Side-chain swaps in a minibinder against a FrmR-family regulator

The target was a bacterial DNA-binding transcriptional regulator of the FrmR family: MSDPATDNQPATPPDQEAHRHTSHPEVVKRLRRAEGHLRKIASMIEDGRPCVDVAQQLAAVEAAVHNAKQVFIRDHIDHCLDGHLTGGPQGRAVLAEFKDITRYL

The starting binder was a helical protein of 91 residues: SINLTEEERRRGIARFYRLFRIFVRLYGRAEGNRRKDRKIIRLHKRYADRIMDAVERGDFRRVFRLMRELIRKVRRVLEAPPTEEDRRRRR

Modelled complex:
């Protein structure tokens, strides 16, 4: 039972976000493959497939998403470092990211 | 606390960033190898607070020493021979 959309949802500015999400083609492809894999796993559960088979497939999808996240975060940080070393505006976050890099990996 | 000229601090921070870029690029070479990835994460955790404390104090001799040691250990992880598990990943 879905709730109707109401004013209690926070509105985001359409084109005013300070940071656009930059998706790398490779990361997007990995996430789309994981999305399709998850659909197949859901069907396996509905079809009553053995729990061990389902668990194995879930573990594989979890690893794929983890790897995609690592690629995305590392590419983001490398991009920020390139911008800072060439005098761009992204350099101030670089020190904090060195400390926090493993928090999200 | 260490007193640095503005130029000395700028050069120290720039060199730290170049070493950090090396670390990030080396870490990217572990892509898809979970064992190497975990080892590099553990190495980073061992060094991160000490390096950042030294950066905040302006102790760049210590920053460079710790960063170079971290990078050297990461290279060692990356240069380890593949295991049978690594070989079986490719079909």
């Amino acid at each position: 039972m879905s709730d109707p959309a109401t004013d209690n949802q926070p509105a985001t500015p359409p084109d005013q976000e300070a940071h656009r999400h930059t998706s790398h083609p490779e990361v997007v492809k990995r996430l789309r493959r994981a999305e399709g894999h998850l659909r197949k796993i859901a069907s396996m559960i509905e079809d009553g497939r053995p729990c061990v088979d389902v668990a194995q497939q879930l573990a594989a999808v979890e690893a794929a998403v983890h790897n995609a996240k690592q690629v995305f975060i590392r590419d983001h940080i490398d991009h920020c470092l390139d911008g800072h070393l060439t005098g761009g505006p992204q350099g101030r976050a670089v020190l904090a990211e060195f400390k926090d890099i493993t928090r999200y990996l | 606390s260490i007193n640095l000229t503005e130029e000395e601090r700028r050069r120290g921070i720039a060199r730290f960033y170049r070493l950090f870029r090396i670390f990030v690029r080396l870490y990217g070479r572990a892509e898809g190898n979970r064992r190497k990835d975990r080892k590099i994460i553990r190495l980073h955790k061992r060094y991160a607070d000490r390096i950042m404390d030294a950066v905040e104090r302006g102790d760049f001799r210590r920053v460079f020493r710790l960063m170079r040691e971290l990078i050297r250990k990461v290279r060692r992880v990356l240069e380890a021979p593949p295991t049978e598990e690594d070989r079986r990943r490719r079909r």

The site lay mostly on the target's helices. It offered nonpolar side chains (Ile77, Leu81, Val94, Leu95 and Phe98, with Leu85 and Leu105 in loops), an acidic pair (Asp78 and Asp82), and other polar or charged groups (Arg30, His66, Gln70, Arg74, Lys99 and Thr102). The binder faced it mainly with its first two helices. All structures and binding effects described here were computed, not measured.

Design 1. The binder's arginine 21 was changed to glutamate, alanine 48 to aspartate and methionine 67 to phenylalanine. Arg21 had formed salt bridges with target Asp78 and Asp82, while Ala48 had grazed target Phe98 and Met67 had rested against it. When these swaps were modeled, the complex was greatly destabilized. No reliable pose emerged. Placing an acid opposite the aspartates was a plausible cause, though the other swaps may have contributed.

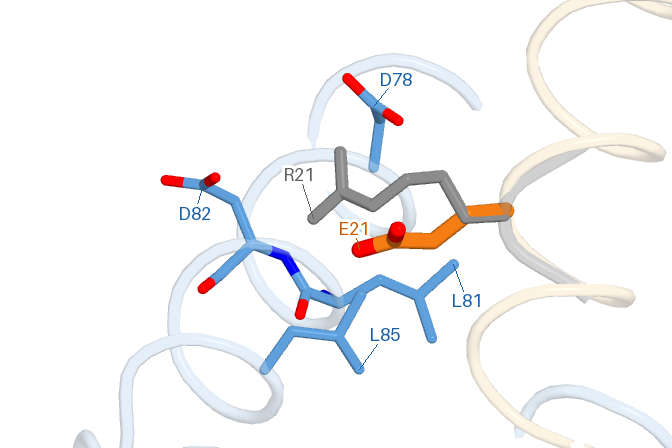
Arginine 21 to glutamate, overlaid on the earlier pose, with the old side chain gray, the new one orange and target Asp78, Leu81, Asp82 and Leu85 blue. These views use one predicted model apiece and draw its polar contacts as dashes; a bond that most other predictions lack is treated as absent in the text.

Design 2. Tyrosine 17, in the first helix, was changed to leucine. It had touched target His84, Leu85, Val94 and Leu95 and hydrogen-bonded to the Gly91 backbone. The model expected binding to hold about level, so the starting design stayed. Leu17 settled against target Leu81 and Val94, suggesting that nonpolar contact could stand in for the ring and its hydrogen bond.

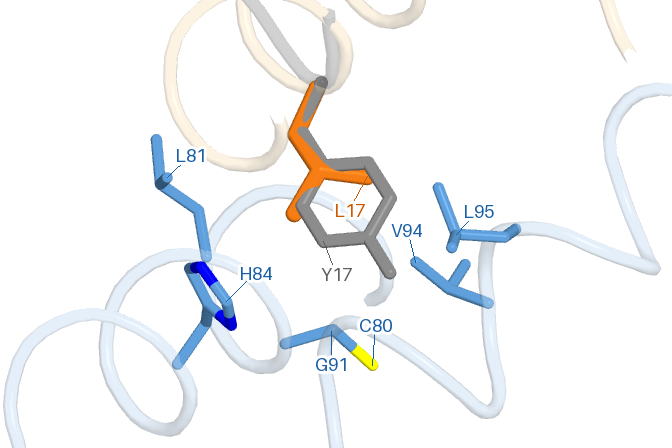
Tyrosine 17 to leucine, near target Leu81, His84, Val94 and Leu95.

Design 3. Glutamate 31, a loop residue salt-bridged to target Arg30, was changed to lysine. The swap likely made the binder neither tighter nor looser in the model, and was not kept. The pose shifted, and Lys31 lay against target His66 and hydrogen-bonded to Asn67. Finding other polar partners may have offset the charge reversal.

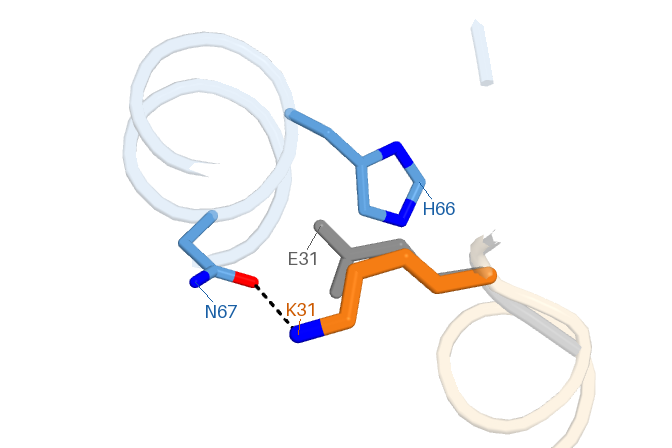
Glutamate 31 to lysine, near target His66 and Asn67.

Design 4. Leucine 70, which had only brushed target Phe98 from the third helix, was changed to tyrosine. This was predicted to reduce affinity. Tyr70 did meet Phe98, but binder Tyr17 lost target Leu85, Phe20 lost Leu81, and Arg25 lost its salt bridge to Asp78. The larger ring may have unsettled the first helix.

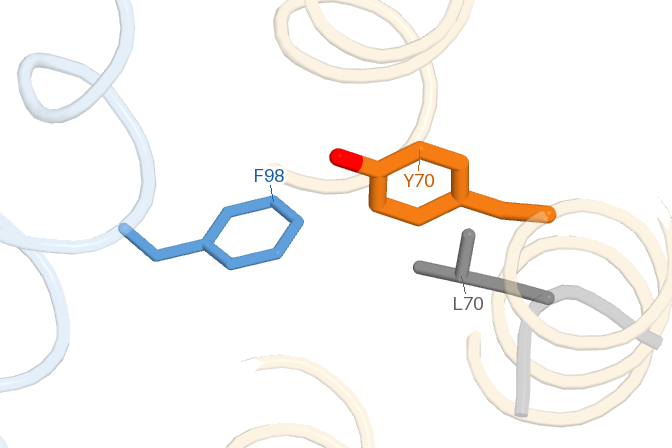
Leucine 70 to tyrosine, near target Phe98.

Design 5. Phenylalanine 16, which had lain against target Leu95 and Phe98, was changed to histidine. When this swap was modeled, the complex was destabilized, and the binder could not be placed with confidence. A polar ring was probably a poor match for these nonpolar neighbors.

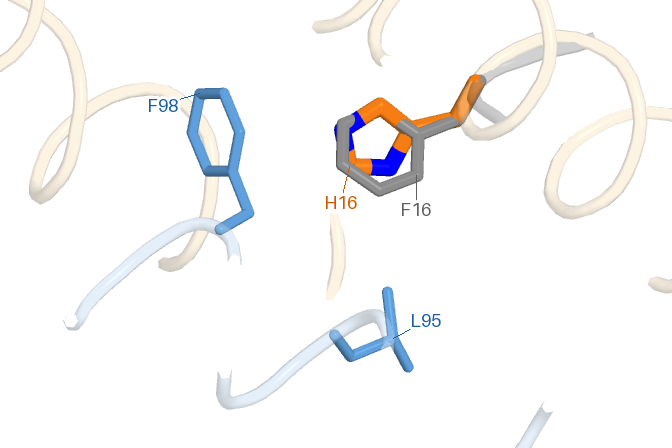
Phenylalanine 16 to histidine, overlaid on the earlier pose beside target Leu95 and Phe98.

Design 6. In the second helix, isoleucine 41 was changed to threonine and methionine 52 to phenylalanine. Ile41 had touched target Thr102, and Met52 had touched Leu95 and Phe98. The model expected binding to rise, making this the best design so far. In a shifted pose, Phe52 kept methionine's partners and added target Lys99, Thr41 grazed Leu105, and binder Arg34 gained a salt bridge to Glu62. A rigid ring may have covered the nonpolar patch better, but neither swap was tested alone.

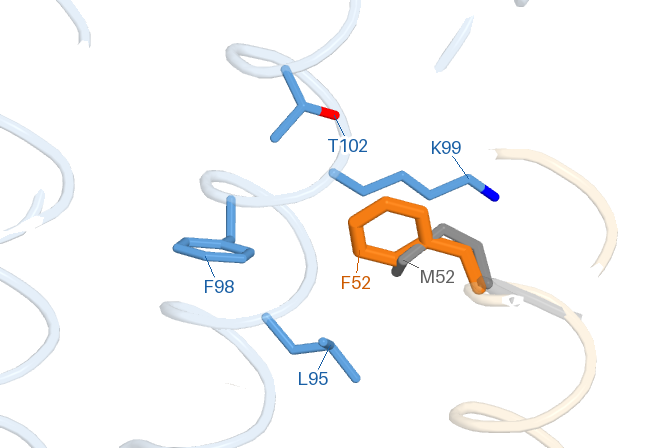
Methionine 52 to phenylalanine, near target Leu95, Phe98, Lys99 and Thr102.

Design 7. Arginine 21 was changed to glutamate, glutamate 31 to threonine and aspartate 37 to glutamine. Arg21 had paired with target Asp78 and Asp82, Glu31 with Arg30, and Asp37 had hydrogen-bonded to His66. Relative to design 6, the prediction was a far looser binder. No trustworthy pose was found. Glu21 was shared with design 1, again suggesting charge repulsion, although it was not isolated.

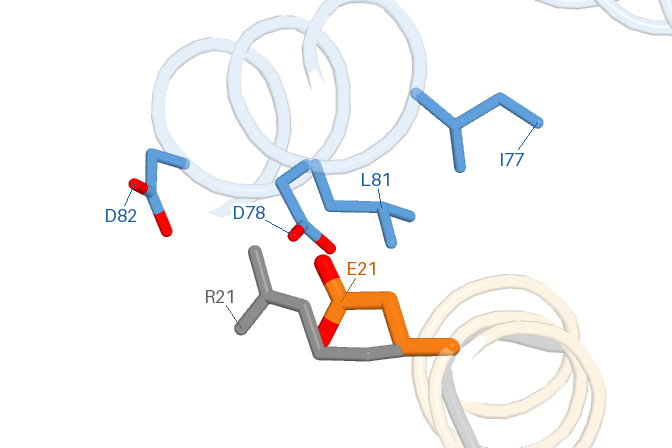
Arginine 21 to glutamate, overlaid on the earlier pose beside target Ile77, Asp78, Leu81 and Asp82.

Design 8. Phenylalanine 23 was changed to leucine and phenylalanine 52 to tyrosine. Phe23 had skimmed target Leu105, and Phe52 had touched Leu95, Phe98 and Lys99. Compared with design 6, the pair was predicted to reduce affinity. The pose moved, Leu23 made no lasting contact, and Tyr52 lost Phe98. The hydroxyl may have suited that patch poorly, or the smaller residue at 23 may have been responsible.

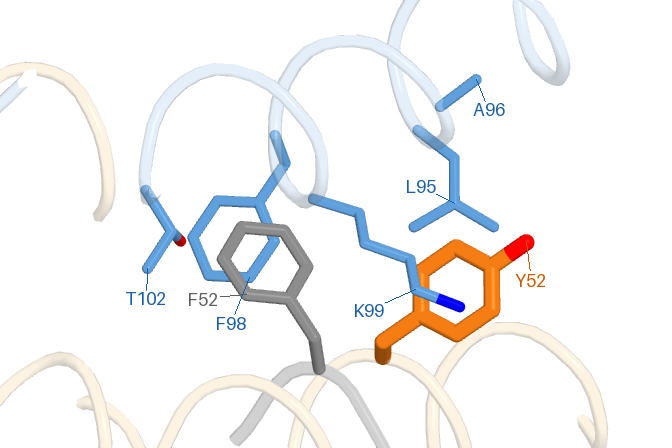
Phenylalanine 52 to tyrosine, near target Leu95, Phe98 and Lys99.

Design 9. Phenylalanine 20, which had sat in the first helix against target Ile77, Phe98 and Thr102, was changed to tyrosine. When this swap was modeled, the complex was stabilized, and it became the best design so far. Tyr20 kept Phe98 and Thr102 but left Ile77, while binder His44 came to rest against Thr102 and lost a hydrogen bond to its backbone. No new bond to the hydroxyl appeared, so the contacts did not clearly explain the gain.

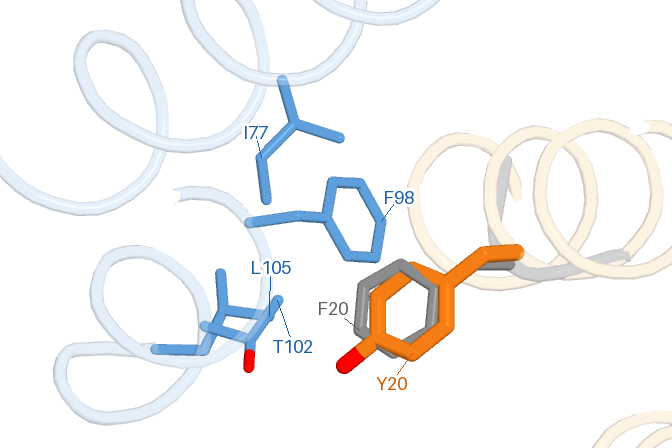
Phenylalanine 20 to tyrosine, near target Ile77, Phe98, Thr102 and Leu105.

Design 10. Arginine 21 was changed to valine and phenylalanine 52 to aspartate. Arg21 had bridged to the target's acidic pair and touched Leu81, while Phe52 had covered Leu95, Phe98 and Lys99. The model expected binding to fall relative to design 9. Val21 retained only Leu81, and Asp52 formed a salt bridge with Lys99. That new ion pair apparently could not repay the combined loss of arginine's salt bridges and the ring's nonpolar contact.

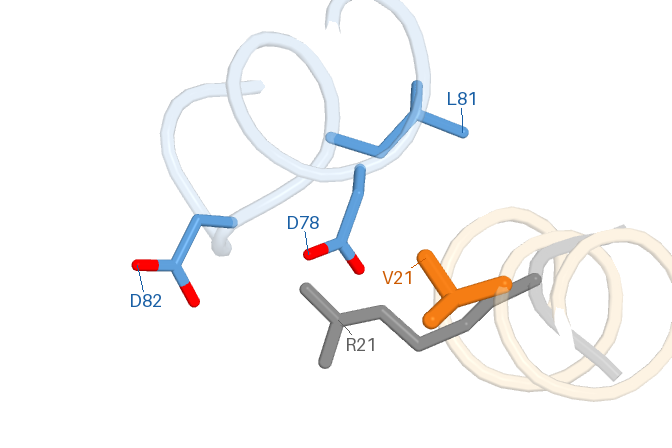
Arginine 21 to valine, near target Asp78, Leu81 and Asp82.

Design 11. Arginine 9 and alanine 48, neither in steady contact with the target, were each changed to tyrosine. The modeled binder was likely neither tighter nor looser, so design 9 stayed. In a shifted pose, Tyr9 made only glancing contacts, while Tyr48 touched target Lys99, Thr102 and Arg103 and hydrogen-bonded to the Lys99 backbone. These gains may have been canceled as binder Arg21 lost its salt bridge to Asp82 and His44 lost Thr102.

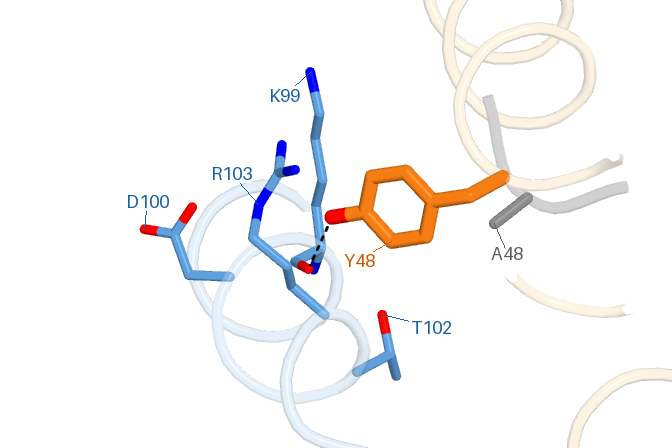
Alanine 48 to tyrosine, near target Lys99, Thr102 and Arg103.

Design 12. Tyrosine 20 was changed to phenylalanine, aspartate 37 to asparagine and phenylalanine 52 to glycine. Tyr20 had touched target Phe98 and Thr102, Asp37 had bonded to His66, and Phe52 had covered Leu95, Phe98 and Lys99. The swaps were predicted to reduce affinity sharply. Phe20 lay against Ile77 and Phe98, Asn37 kept the hydrogen bond, and Gly52 scarcely reached Lys99. Besides the reversal of design 9's swap, glycine probably hurt by uncovering the patch and weakening the helix.

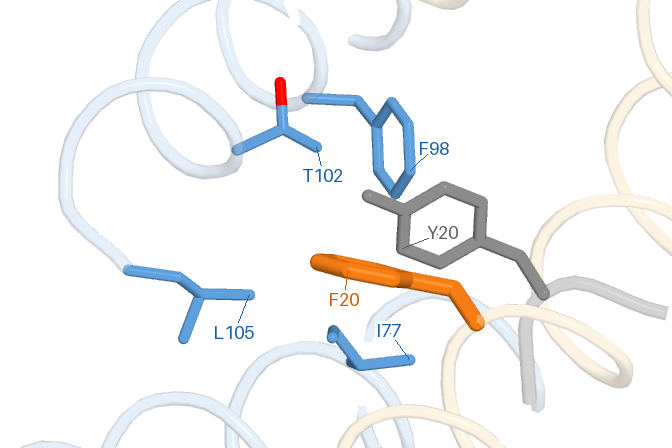
Tyrosine 20 to phenylalanine, near target Ile77, Phe98 and Thr102.

Design 13. Phenylalanine 16, by now touching only target Phe98, was changed to leucine. When this swap was modeled, the complex was essentially unaffected, and design 9 stayed. Leu16 made no persistent contact, while binder Ile13 gained target Leu95. The ring thus seemed dispensable. Histidine's earlier result may have reflected its polarity, or the larger role of position 16 in the starting pose.

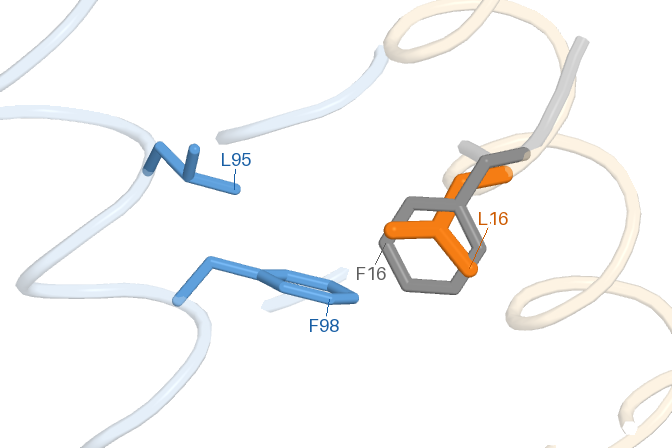
Phenylalanine 16 to leucine, near target Leu95 and Phe98.

Design 14. Arginine 9 was changed to tyrosine, arginine 10 to glutamate and alanine 48 to tyrosine. None had held a steady target contact. The model expected binding to hold, and the swaps were not kept. Glu10 touched target Thr86 and Gly87, Tyr9 remained marginal, and Tyr48 repeated its contacts from design 11. Binder His44 again lost Thr102, suggesting that Tyr48 replaced an existing contact as it added its own.

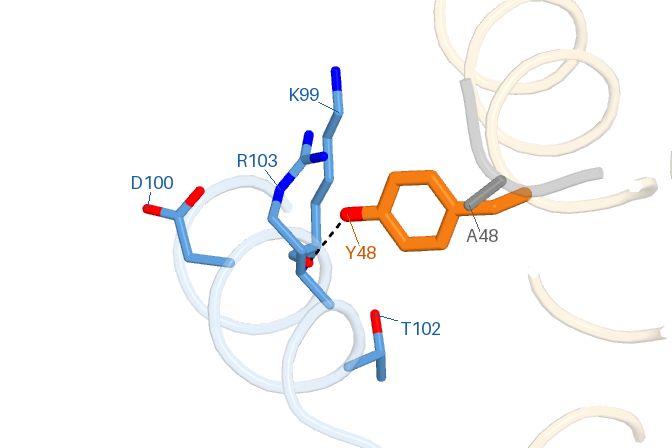
Alanine 48 to tyrosine, near target Lys99, Asp100, Thr102 and Arg103.

Design 15. Tyrosine 20 was changed to arginine and glycine 28 to histidine. Tyr20 had rested on target Phe98 and Thr102, and Gly28 had lain just within reach of Arg74. Relative to design 9, the prediction was a much looser binder. The model found no dependable pose. Burying a charge beside Phe98 was a likely cost, though histidine may also have crowded Arg74.

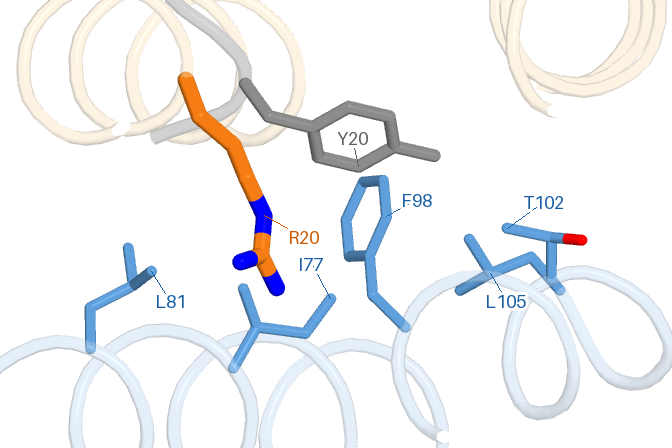
Tyrosine 20 to arginine, overlaid on the earlier pose beside target Ile77, Phe98 and Thr102.

Design 16. Phenylalanine 16 was changed to leucine, valine 24 to alanine and tyrosine 27 to leucine. Phe16 had touched target Phe98, Val24 had touched Arg74 and Ile77, and Tyr27 had touched Gln70 and Leu105. Compared with design 9, the swaps were predicted to enhance affinity, and all were kept. Leu16 had no lasting contact, Ala24 retained valine's partners, and Leu27 lay against Arg74 and Leu105. Binder Tyr17 regained target Leu95, and Asp37 hydrogen-bonded to Gln70. Since Leu16 alone had been neutral, the smaller side chains at 24 and 27 may have let the helix seat better, though their effects were not separated.

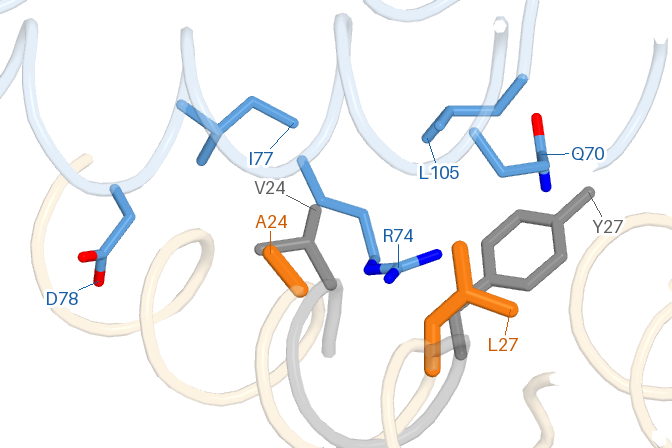
Tyrosine 27 to leucine and valine 24 to alanine, near target Gln70, Arg74, Ile77 and Leu105.

Design 16 was the best overall, with a confidently modeled interface and far better predicted binding than the start. It carried the new residues Leu16, Tyr20, Ala24, Leu27, Thr41 and Phe52: SINLTEEERRRGIARLYRLYRIFARLLGRAEGNRRKDRKITRLHKRYADRIFDAVERGDFRRVFRLMRELIRKVRRVLEAPPTEEDRRRRR

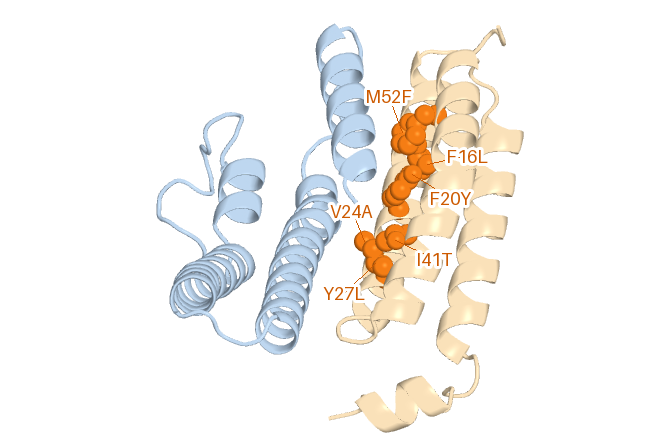
The final complex, with the target pale blue, the binder pale orange and side chains that differ from the start as orange spheres.

For this target, the predictions favored nonpolar cover around its Leu95 and Phe98, supplied by binder Tyr17, Tyr20 and Phe52. Tyrosine was preferred over phenylalanine at 20, while leucine was tolerated at 17. They also favored arginine at 21, which faced target Asp78 and Asp82 with Arg25 alongside, and compact side chains at 24 and 27 against target Arg74, Ile77 and Leu105. At the rim, binder Asp37 bonded to target His66 and Gln70, His44 met Thr102, and Glu31 paired with Arg30 and Arg74, although lysine had been tolerated at 31.

The predictions disfavored histidine at binder position 16 and tyrosine at 70. They also went against every design that removed Arg21, put arginine at 20, or replaced Phe52 with tyrosine, aspartate or glycine, although those swaps always came with others. Extra contacts from positions 9, 10 and 48 brought no predicted gain.